Minibinder variants against an Actinomycetota endonuclease

The target is an endonuclease from Actinomycetota.

Target sequence: MIPSAGAPGHRHDDPVPPHQPDRSTRLEQALSRDGADCTWCRREFDRNTRPTTDHLVPKVKGGPSWLENELAACPRCNRARGHTSPVDWLAECERRGWSPDRPRVTALLRSLEAAIATHGGQRRARHYLSAQLRRLDRGTDNSRN

Starting binder sequence: MLRDPREVAREPDVRLENVVKFARFAIEMAEDEVPDPAELARYQAELREVLATLERRLEREERAA

Folding the sequences together gives this model.
Amino acid sequence: MIPSAGAPGHRHDDPVPPHQPDRSTRLEQALSRDGADCTWCRREFDRNTRPTTDHLVPKVKGGPSWLENELAACPRCNRARGHTSPVDWLAECERRGWSPDRPRVTALLRSLEAAIATHGGQRRARHYLSAQLRRLDRGTDNSRN
Amino acid sequence: MLRDPREVAREPDVRLENVVKFARFAIEMAEDEVPDPAELARYQAELREVLATLERRLEREERAA
């Protein structure tokens, strides 16, 4: 029996996404895109604090394995966030007194929205993302006024 | 092995400050990726020269801003 999951084309109801490089390559691209520091706690990566892939939309919520859905985080922050939403986790990081890279997260959420619109499909991730973006928009436009 | 920072610097939309941070990390990680000490020393020396060039360019851009 060949490995069952991941057979191309046979399990997709949605358009096939454009080619994505492998996970290792995508992590390197995220590091060069964003700088080699943890998105959440902002500590710089080094031999003792190595980057891991974290997902904007968690995979259990339908997040695709796309560069647009991925960022670098230290292992401690990746574990601590778990499946917490990016908006909730940004707020939690700020409550802890950290300076998470909110502009990076915001830009990535909008980049992911555009990627989903271009390629189609990803219904679960699209719904999750829409809710996150509405929360961000409320926080910037009209809350407390 | 991480990508050469000079190649990364030529990609569209990559900010120079992020390439500098990436280059520093690449120098660190070479210690775990290059087992031969002579090869490691040469590679790190090359990356440090690239990093110095990128840092001077970043400093010029920040003064001009």
């Amino acid at each position: 029996m060949i490995p069952s999951a991941g057979a191309p084309g046979h399990r997709h109801d949605d358009p096939v996404p454009p080619h994505q490089p492998d996970r290792s390559t995508r992590l390197e691209q995220a590091l060069s895109r964003d700088g080699a520091d943890c998105t959440w706690c902002r500590r710089e990566f080094d031999r003792n604090t190595r980057p891991t892939t974290d997902h904007l939309v968690p995979k259990v919520k339908g997040g695709p394995s796309w560069l647009e859905n991925e960022l670098a985080a230290c292992p401690r922050c990746n574990r601590a966030r778990g499946h917490t939403s990016p908006v909730d986790w940004l707020a939690e990081c700020e409550r802890r007194g950290w300076s998470p890279d909110r502009p990076r997260v915001t830009a990535l959420l909008r980049s992911l929205e555009a990627a989903i619109a271009t390629h189609g499909g990803q219904r679960r991730a699209r719904h999750y993302l829409s809710a996150q973006l509405r929360r961000l928009d409320r926080g910037t436009d009209n809350s407390r006024n | 092995m991480l990508r050469d920072p000079r190649e990364v610097a030529r990609e569209p939309d990559v900010r120079l400050e992020n390439v500098v941070k990436f280059a520093r990390f690449a120098i660190e990680m070479a210690e775990d990726e290059v087992p031969d000490p002579a090869e490691l020393a040469r590679y790190q020396a090359e990356l440090r020269e690239v990093l110095a060039t990128l840092e001077r360019r970043l400093e010029r851009e920040e003064r001009a801003a």

All structures and outcomes here are computed rather than measured, with each effect inferred by comparing how a model rates the predicted interfaces.

Round 1. K21Q+F25E+E28R is predicted to diminish binding sharply relative to the starting design. Before the change, all three helix 2 residues touch the target: K21 pairs with target D37, F25 lies against target L31, A36, F45, D46 and P51, and binder E28 hydrogen-bonds to the backbone of target R47. The variant cannot be placed reliably. A charge on that largely nonpolar patch is a plausible cause, but the three effects cannot be separated.

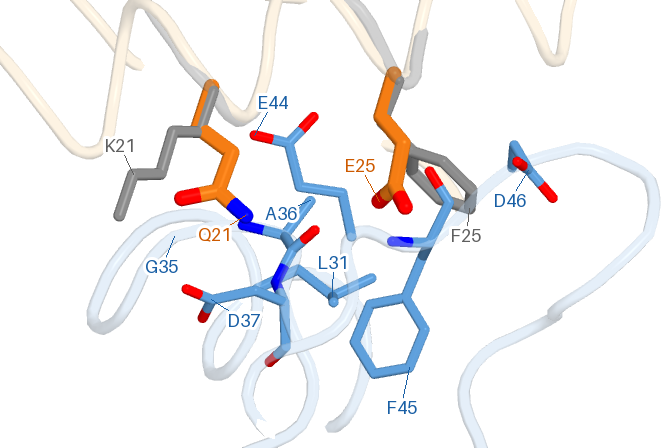
F25E and K21Q laid onto the earlier pose near target L31, A36, D37 and F45, with old side chains gray, new ones orange and target residues blue. Throughout, dashed lines are the polar contacts of just the one model drawn; the text follows the consensus of the predictions, so the two can differ.

Round 2. With F25I+M29E, predicted binding falls far below that of the starting design, and the binder's position becomes uncertain. Isoleucine replaces the broad ring at binder position 25 with a shorter, branched side chain, while glutamate replaces a methionine that rests against target R47 and R50. Any attraction between the new acid and those arginines appears insufficient to offset the lost packing.

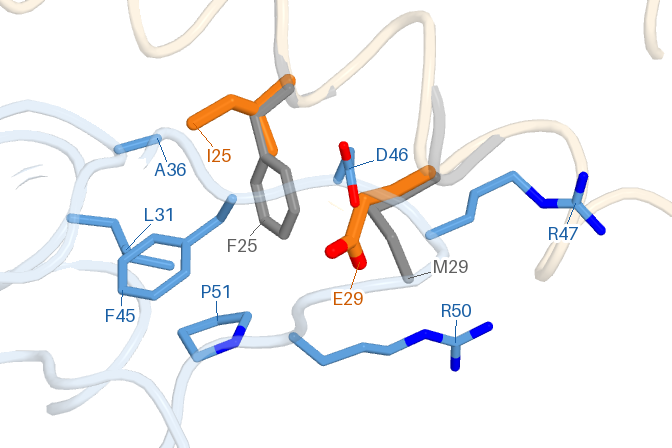
F25I+M29E overlaid on the earlier pose, with target L31, F45, R47, R50 and P51.

Round 3. F25M is predicted to diminish binding. Methionine keeps the contacts with target L31, A36 and F45 but loses those with target D46 and P51. Elsewhere, binder V8 leaves target S32 and binder M29 leaves target R47. Hydrophobic character alone seems not to suffice at position 25, where the flat ring covers more of the patch than a flexible chain does.

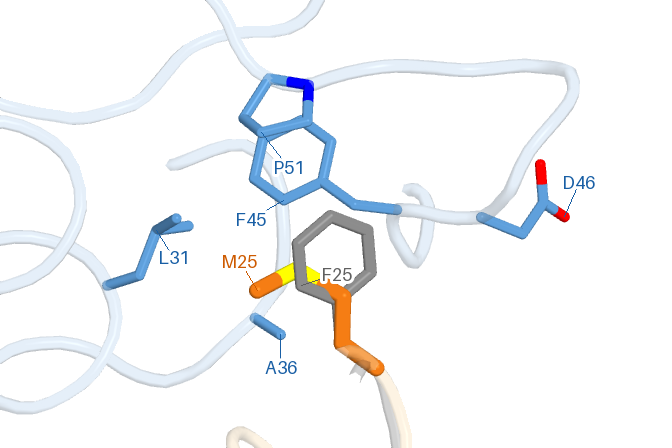
F25M beside target L31, A36, F45, D46 and P51.

Round 4. F22D greatly diminishes predicted binding. In helix 2 of the binder, F22 sits against L31 and S32 of a target helix; with aspartate there, no dependable arrangement of the complex emerges. A short, charged side chain probably leaves the leucine uncovered and is itself costly to remove from water.

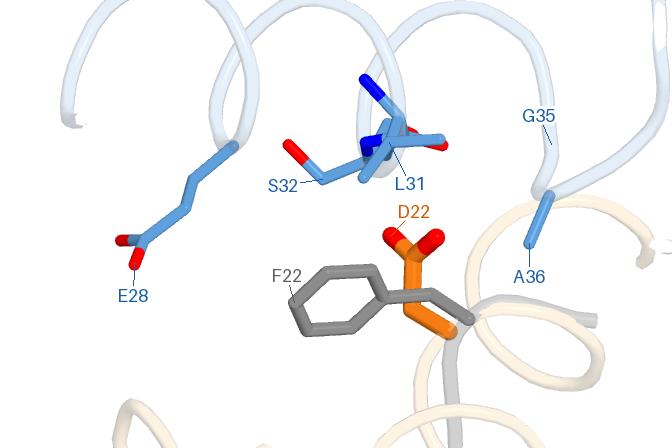
F22D superimposed on the earlier pose, near target E28, L31 and S32.

Round 5. For N18D, the prediction is a large loss of binding. Binder N18, also in helix 2, hydrogen-bonds to the backbone of target R33 and nestles against target D34 and G35. The variant's pose is too uncertain to read. Aspartate has nearly the shape of asparagine, so the likely problems are the missing hydrogen-bond donor and a new negative charge next to target D34.

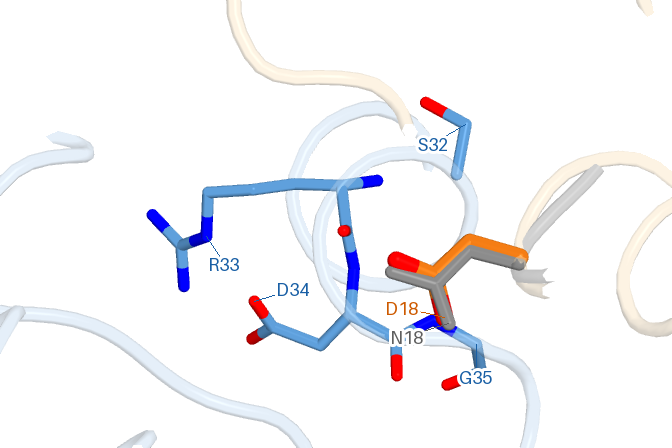
N18D laid onto the earlier pose, alongside target S32, R33, D34 and G35.

Round 6. V8L+N18D+F25D is expected to diminish binding severely, leaving the starting design as the running best. Binder V8, in helix 1, touches target S32 before it is enlarged, and the two aspartates replace the amide beside target R33 and the ring over target L31 and F45. No reliable complex results. N18D is highly damaging alone, so this round says little about leucine at position 8.

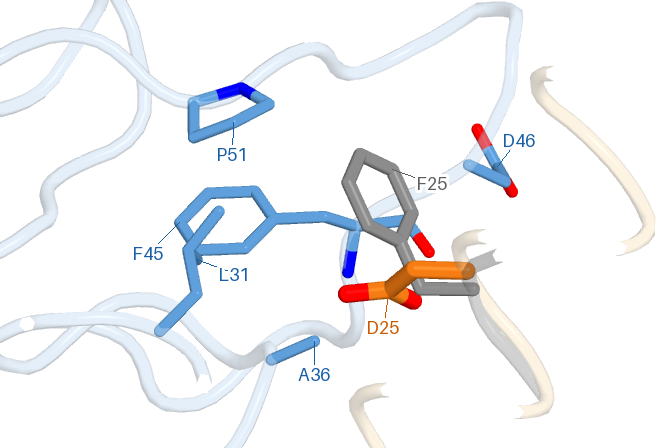
F25D overlaid on the earlier pose, with target L31, A36, F45 and P51.

Round 7. F22Y+E28W is predicted to boost binding, and the pair is carried forward in the running best. Binder Y22 retains the ring's contacts with target L31 and S32, and now also touches and hydrogen-bonds to target E28. Binder W28 still lies against target D46 and R47, without the former backbone hydrogen bond. Binder R3 gains a salt bridge to target E28 and a hydrogen bond to target S32, while target R47 loses its contact with binder M29 and its salt bridge with binder D32. The new polar links may explain the gain, though neither mutation is tested alone.

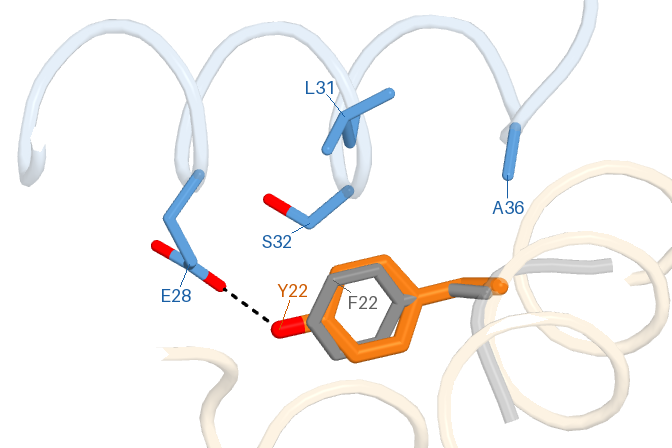
F22Y with target E28, L31, S32 and A36.

Round 8. N18D, now made in the F22Y+E28W background, again diminishes predicted binding drastically. The amide that bonds to the backbone of target R33 is removed, and the binder has no trustworthy placement. The added links to target E28 apparently cannot compensate for an acid at binder position 18.

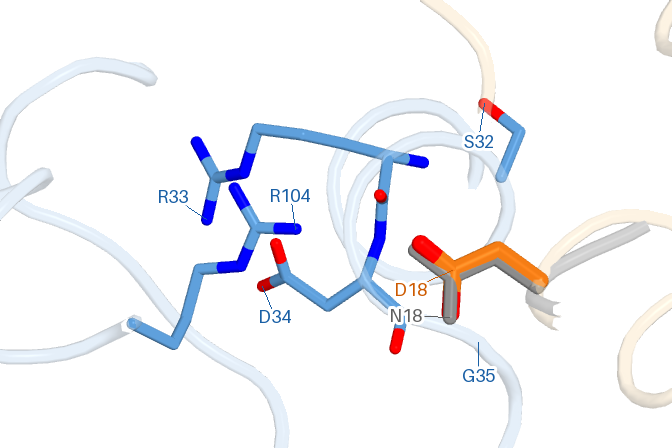
N18D superimposed on the earlier pose, near target R33, D34, G35 and R104.

Round 9. W28R gives a large boost in predicted binding and joins the running best. Where tryptophan only leans on target D46 and R47, binder R28 touches target E44 and D46, forms a salt bridge with that E44 and hydrogen-bonds to the backbone of target F45. Binder N18 and M29 also gain contacts, although the salt bridges from binder K21 to target D37 and binder R24 to target E44 disappear. A long, positive hydrogen-bond donor seems well matched to this acidic stretch of loop, which suggests that the loss in round 1 comes from the other mutations.

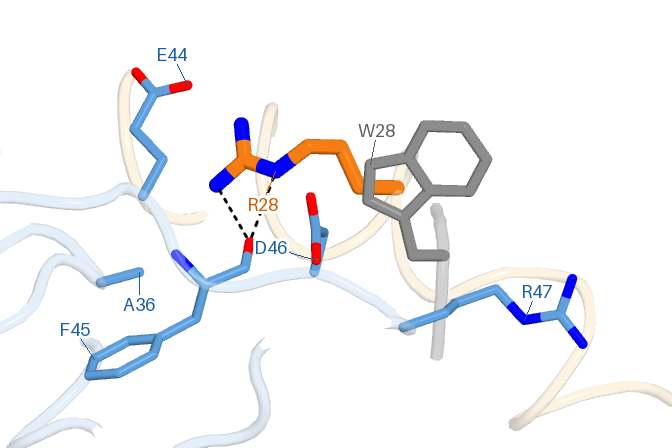
W28R beside target E44, F45, D46 and R47.

Round 10. R3H is predicted to diminish binding strongly. In the loop near the binder's N-terminus, histidine still touches target E28 but lacks arginine's salt bridge, as fits a shorter and mostly neutral side chain. Binder Y22 also loses its hydrogen bond and packing with the same glutamate. Binder R3 and Y22 may therefore work together to hold target E28.

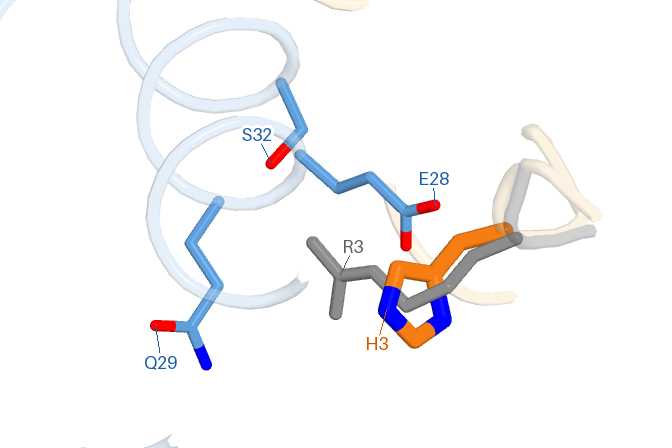
R3H with target E28, Q29 and S32.

Round 11. V14I leaves predicted binding essentially unchanged and is not retained in this round. Valine in this binder loop only grazes target S32, whereas the larger isoleucine settles against it. Meanwhile, binder Y22 loses its packing against target E28. The added contact may be too small to matter, or may be offset by that loss.

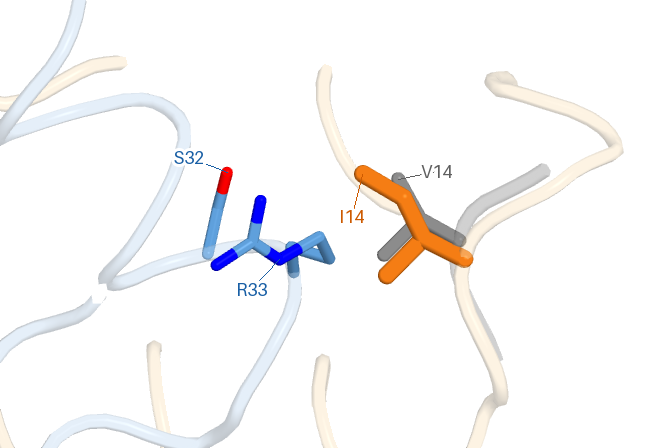
V14I next to target S32 and R33.

Round 12. Together, E11D+V14I+L40A boost predicted binding, and all three pass into the running best. Binder I14 again meets target S32, but neither loop position 11 nor helix 3 position 40 makes a lasting target contact, before or after. Binder R28 loses its packing against target E44 and D46 while keeping its polar bonds. Since V14I alone is neutral, the contacts do not explain this gain.

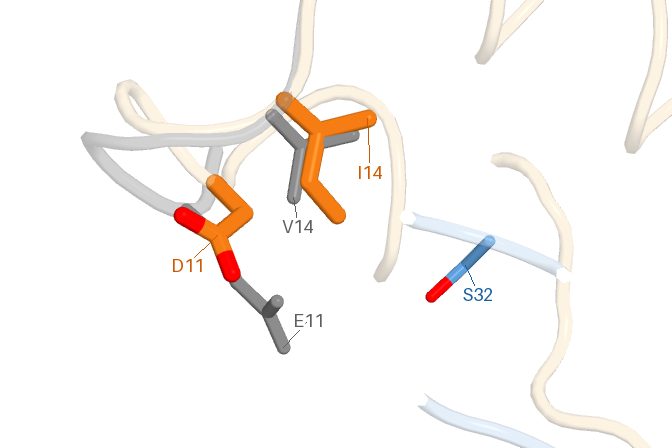
V14I and E11D, shown with target S32.

Round 13. R28Y is expected to diminish binding. The binder's tyrosine rests on target D46 but makes neither the salt bridge to target E44 nor the hydrogen bond to the backbone of target F45. Salt bridges return between binder K21 and target D37 and between binder R24 and target E44, without making up the difference. As with tryptophan, an aromatic ring seems a poorer match for this loop than arginine.

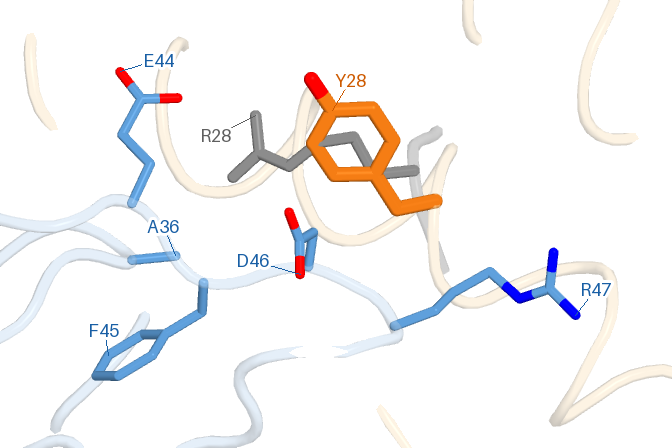
R28Y among target E44, F45, D46 and R47.

Round 14. R15K+E31P makes no appreciable difference to predicted binding, so the running best stands. Binder loop position 15 has no persistent target contact with either side chain. In helix 2, binder P31 trades glutamate's salt bridge to target R47 for simple packing against it. That bridge appears dispensable, and proline may be tolerated because it sits near the end of the helix.

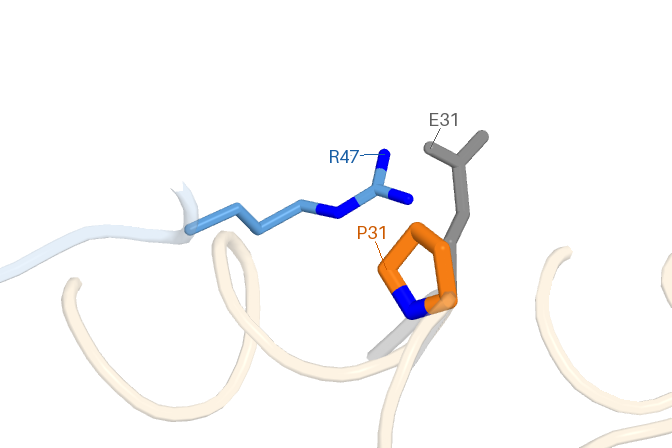
E31P beside target R47.

Round 15. R28E, which restores the starting residue, diminishes predicted binding by a wide margin. Binder E28 touches target D46 but loses arginine's bonds to target E44 and F45, and binder M29 also parts from target D46. Binder K21 regains its salt bridge with target D37 while coming near the like charge of target R104. Repulsion from target E44 and D46 could explain why glutamate costs more than tyrosine here.

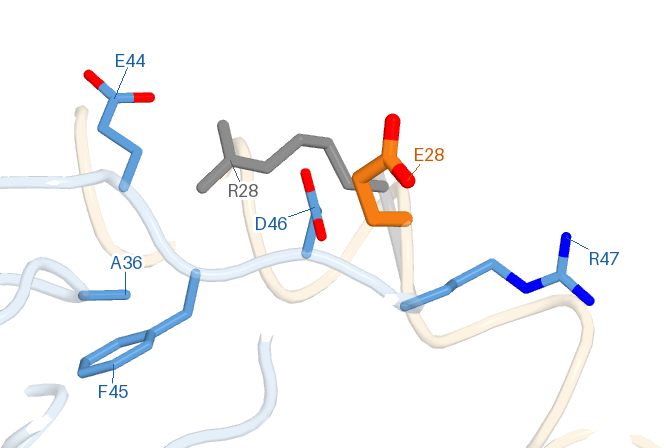
R28E with target E44, F45, D46 and R47.

Round 16. V8S+R28L is predicted to diminish binding greatly. Binder L28 contacts target D46, but its side chain cannot make arginine's polar bonds. In helix 1, binder S8 hydrogen-bonds to target S32 in place of valine's packing. Nearby, binder I14 shifts from target S32 to target R33, and binder R3 and Y22 lose their salt bridge and hydrogen bond to target E28. Both ends of the interface change, so the loss cannot be assigned to either mutation.

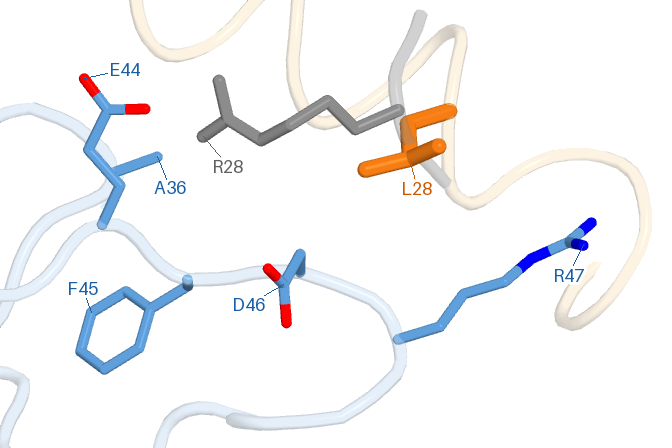
R28L near target E44, F45, D46 and R47.

The best design overall is that of round 12. It differs from the start by E11D+V14I+F22Y+E28R+L40A, has a confidently modelled interface and is predicted to bind far better.

Final binder sequence: MLRDPREVARDPDIRLENVVKYARFAIRMAEDEVPDPAEAARYQAELREVLATLERRLEREERAA

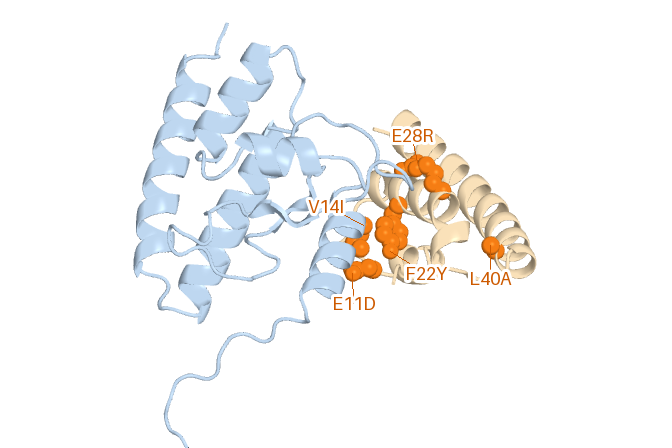
The whole final complex, with the target pale blue, the binder pale orange and side chains that differ from the start as orange spheres.

Against this target, the predictions favor a binder helix with an aromatic centre flanked by specific polar contacts. At binder position 25, phenylalanine is the best residue tried for covering target L31, A36, F45 and P51. Position 22 favors a ring over target L31 and S32, with tyrosine also able to bond to target E28. Position 18 favors asparagine's neutral amide beside the backbone of target R33.

On either side, the predictions favor arginine facing an acid: binder R3 at target E28, and binder R28 at target E44 and the backbone of target F45. Binder V8 and I14 rest on target S32, binder M29 lies along target D46 and R47, and binder D32 pairs with target R47 and R50, although no round shows a separate benefit from these contacts. Binder positions 15 and 31 appear more tolerant.

The changes to avoid, by these predictions, are acids at binder positions 18, 22 and 28, histidine at 3, methionine at 25 and an aromatic residue in place of R28. Acids at 25 or 29, isoleucine at 25, serine at 8 and leucine at 28 also look unfavorable, but that evidence comes only from combined mutations.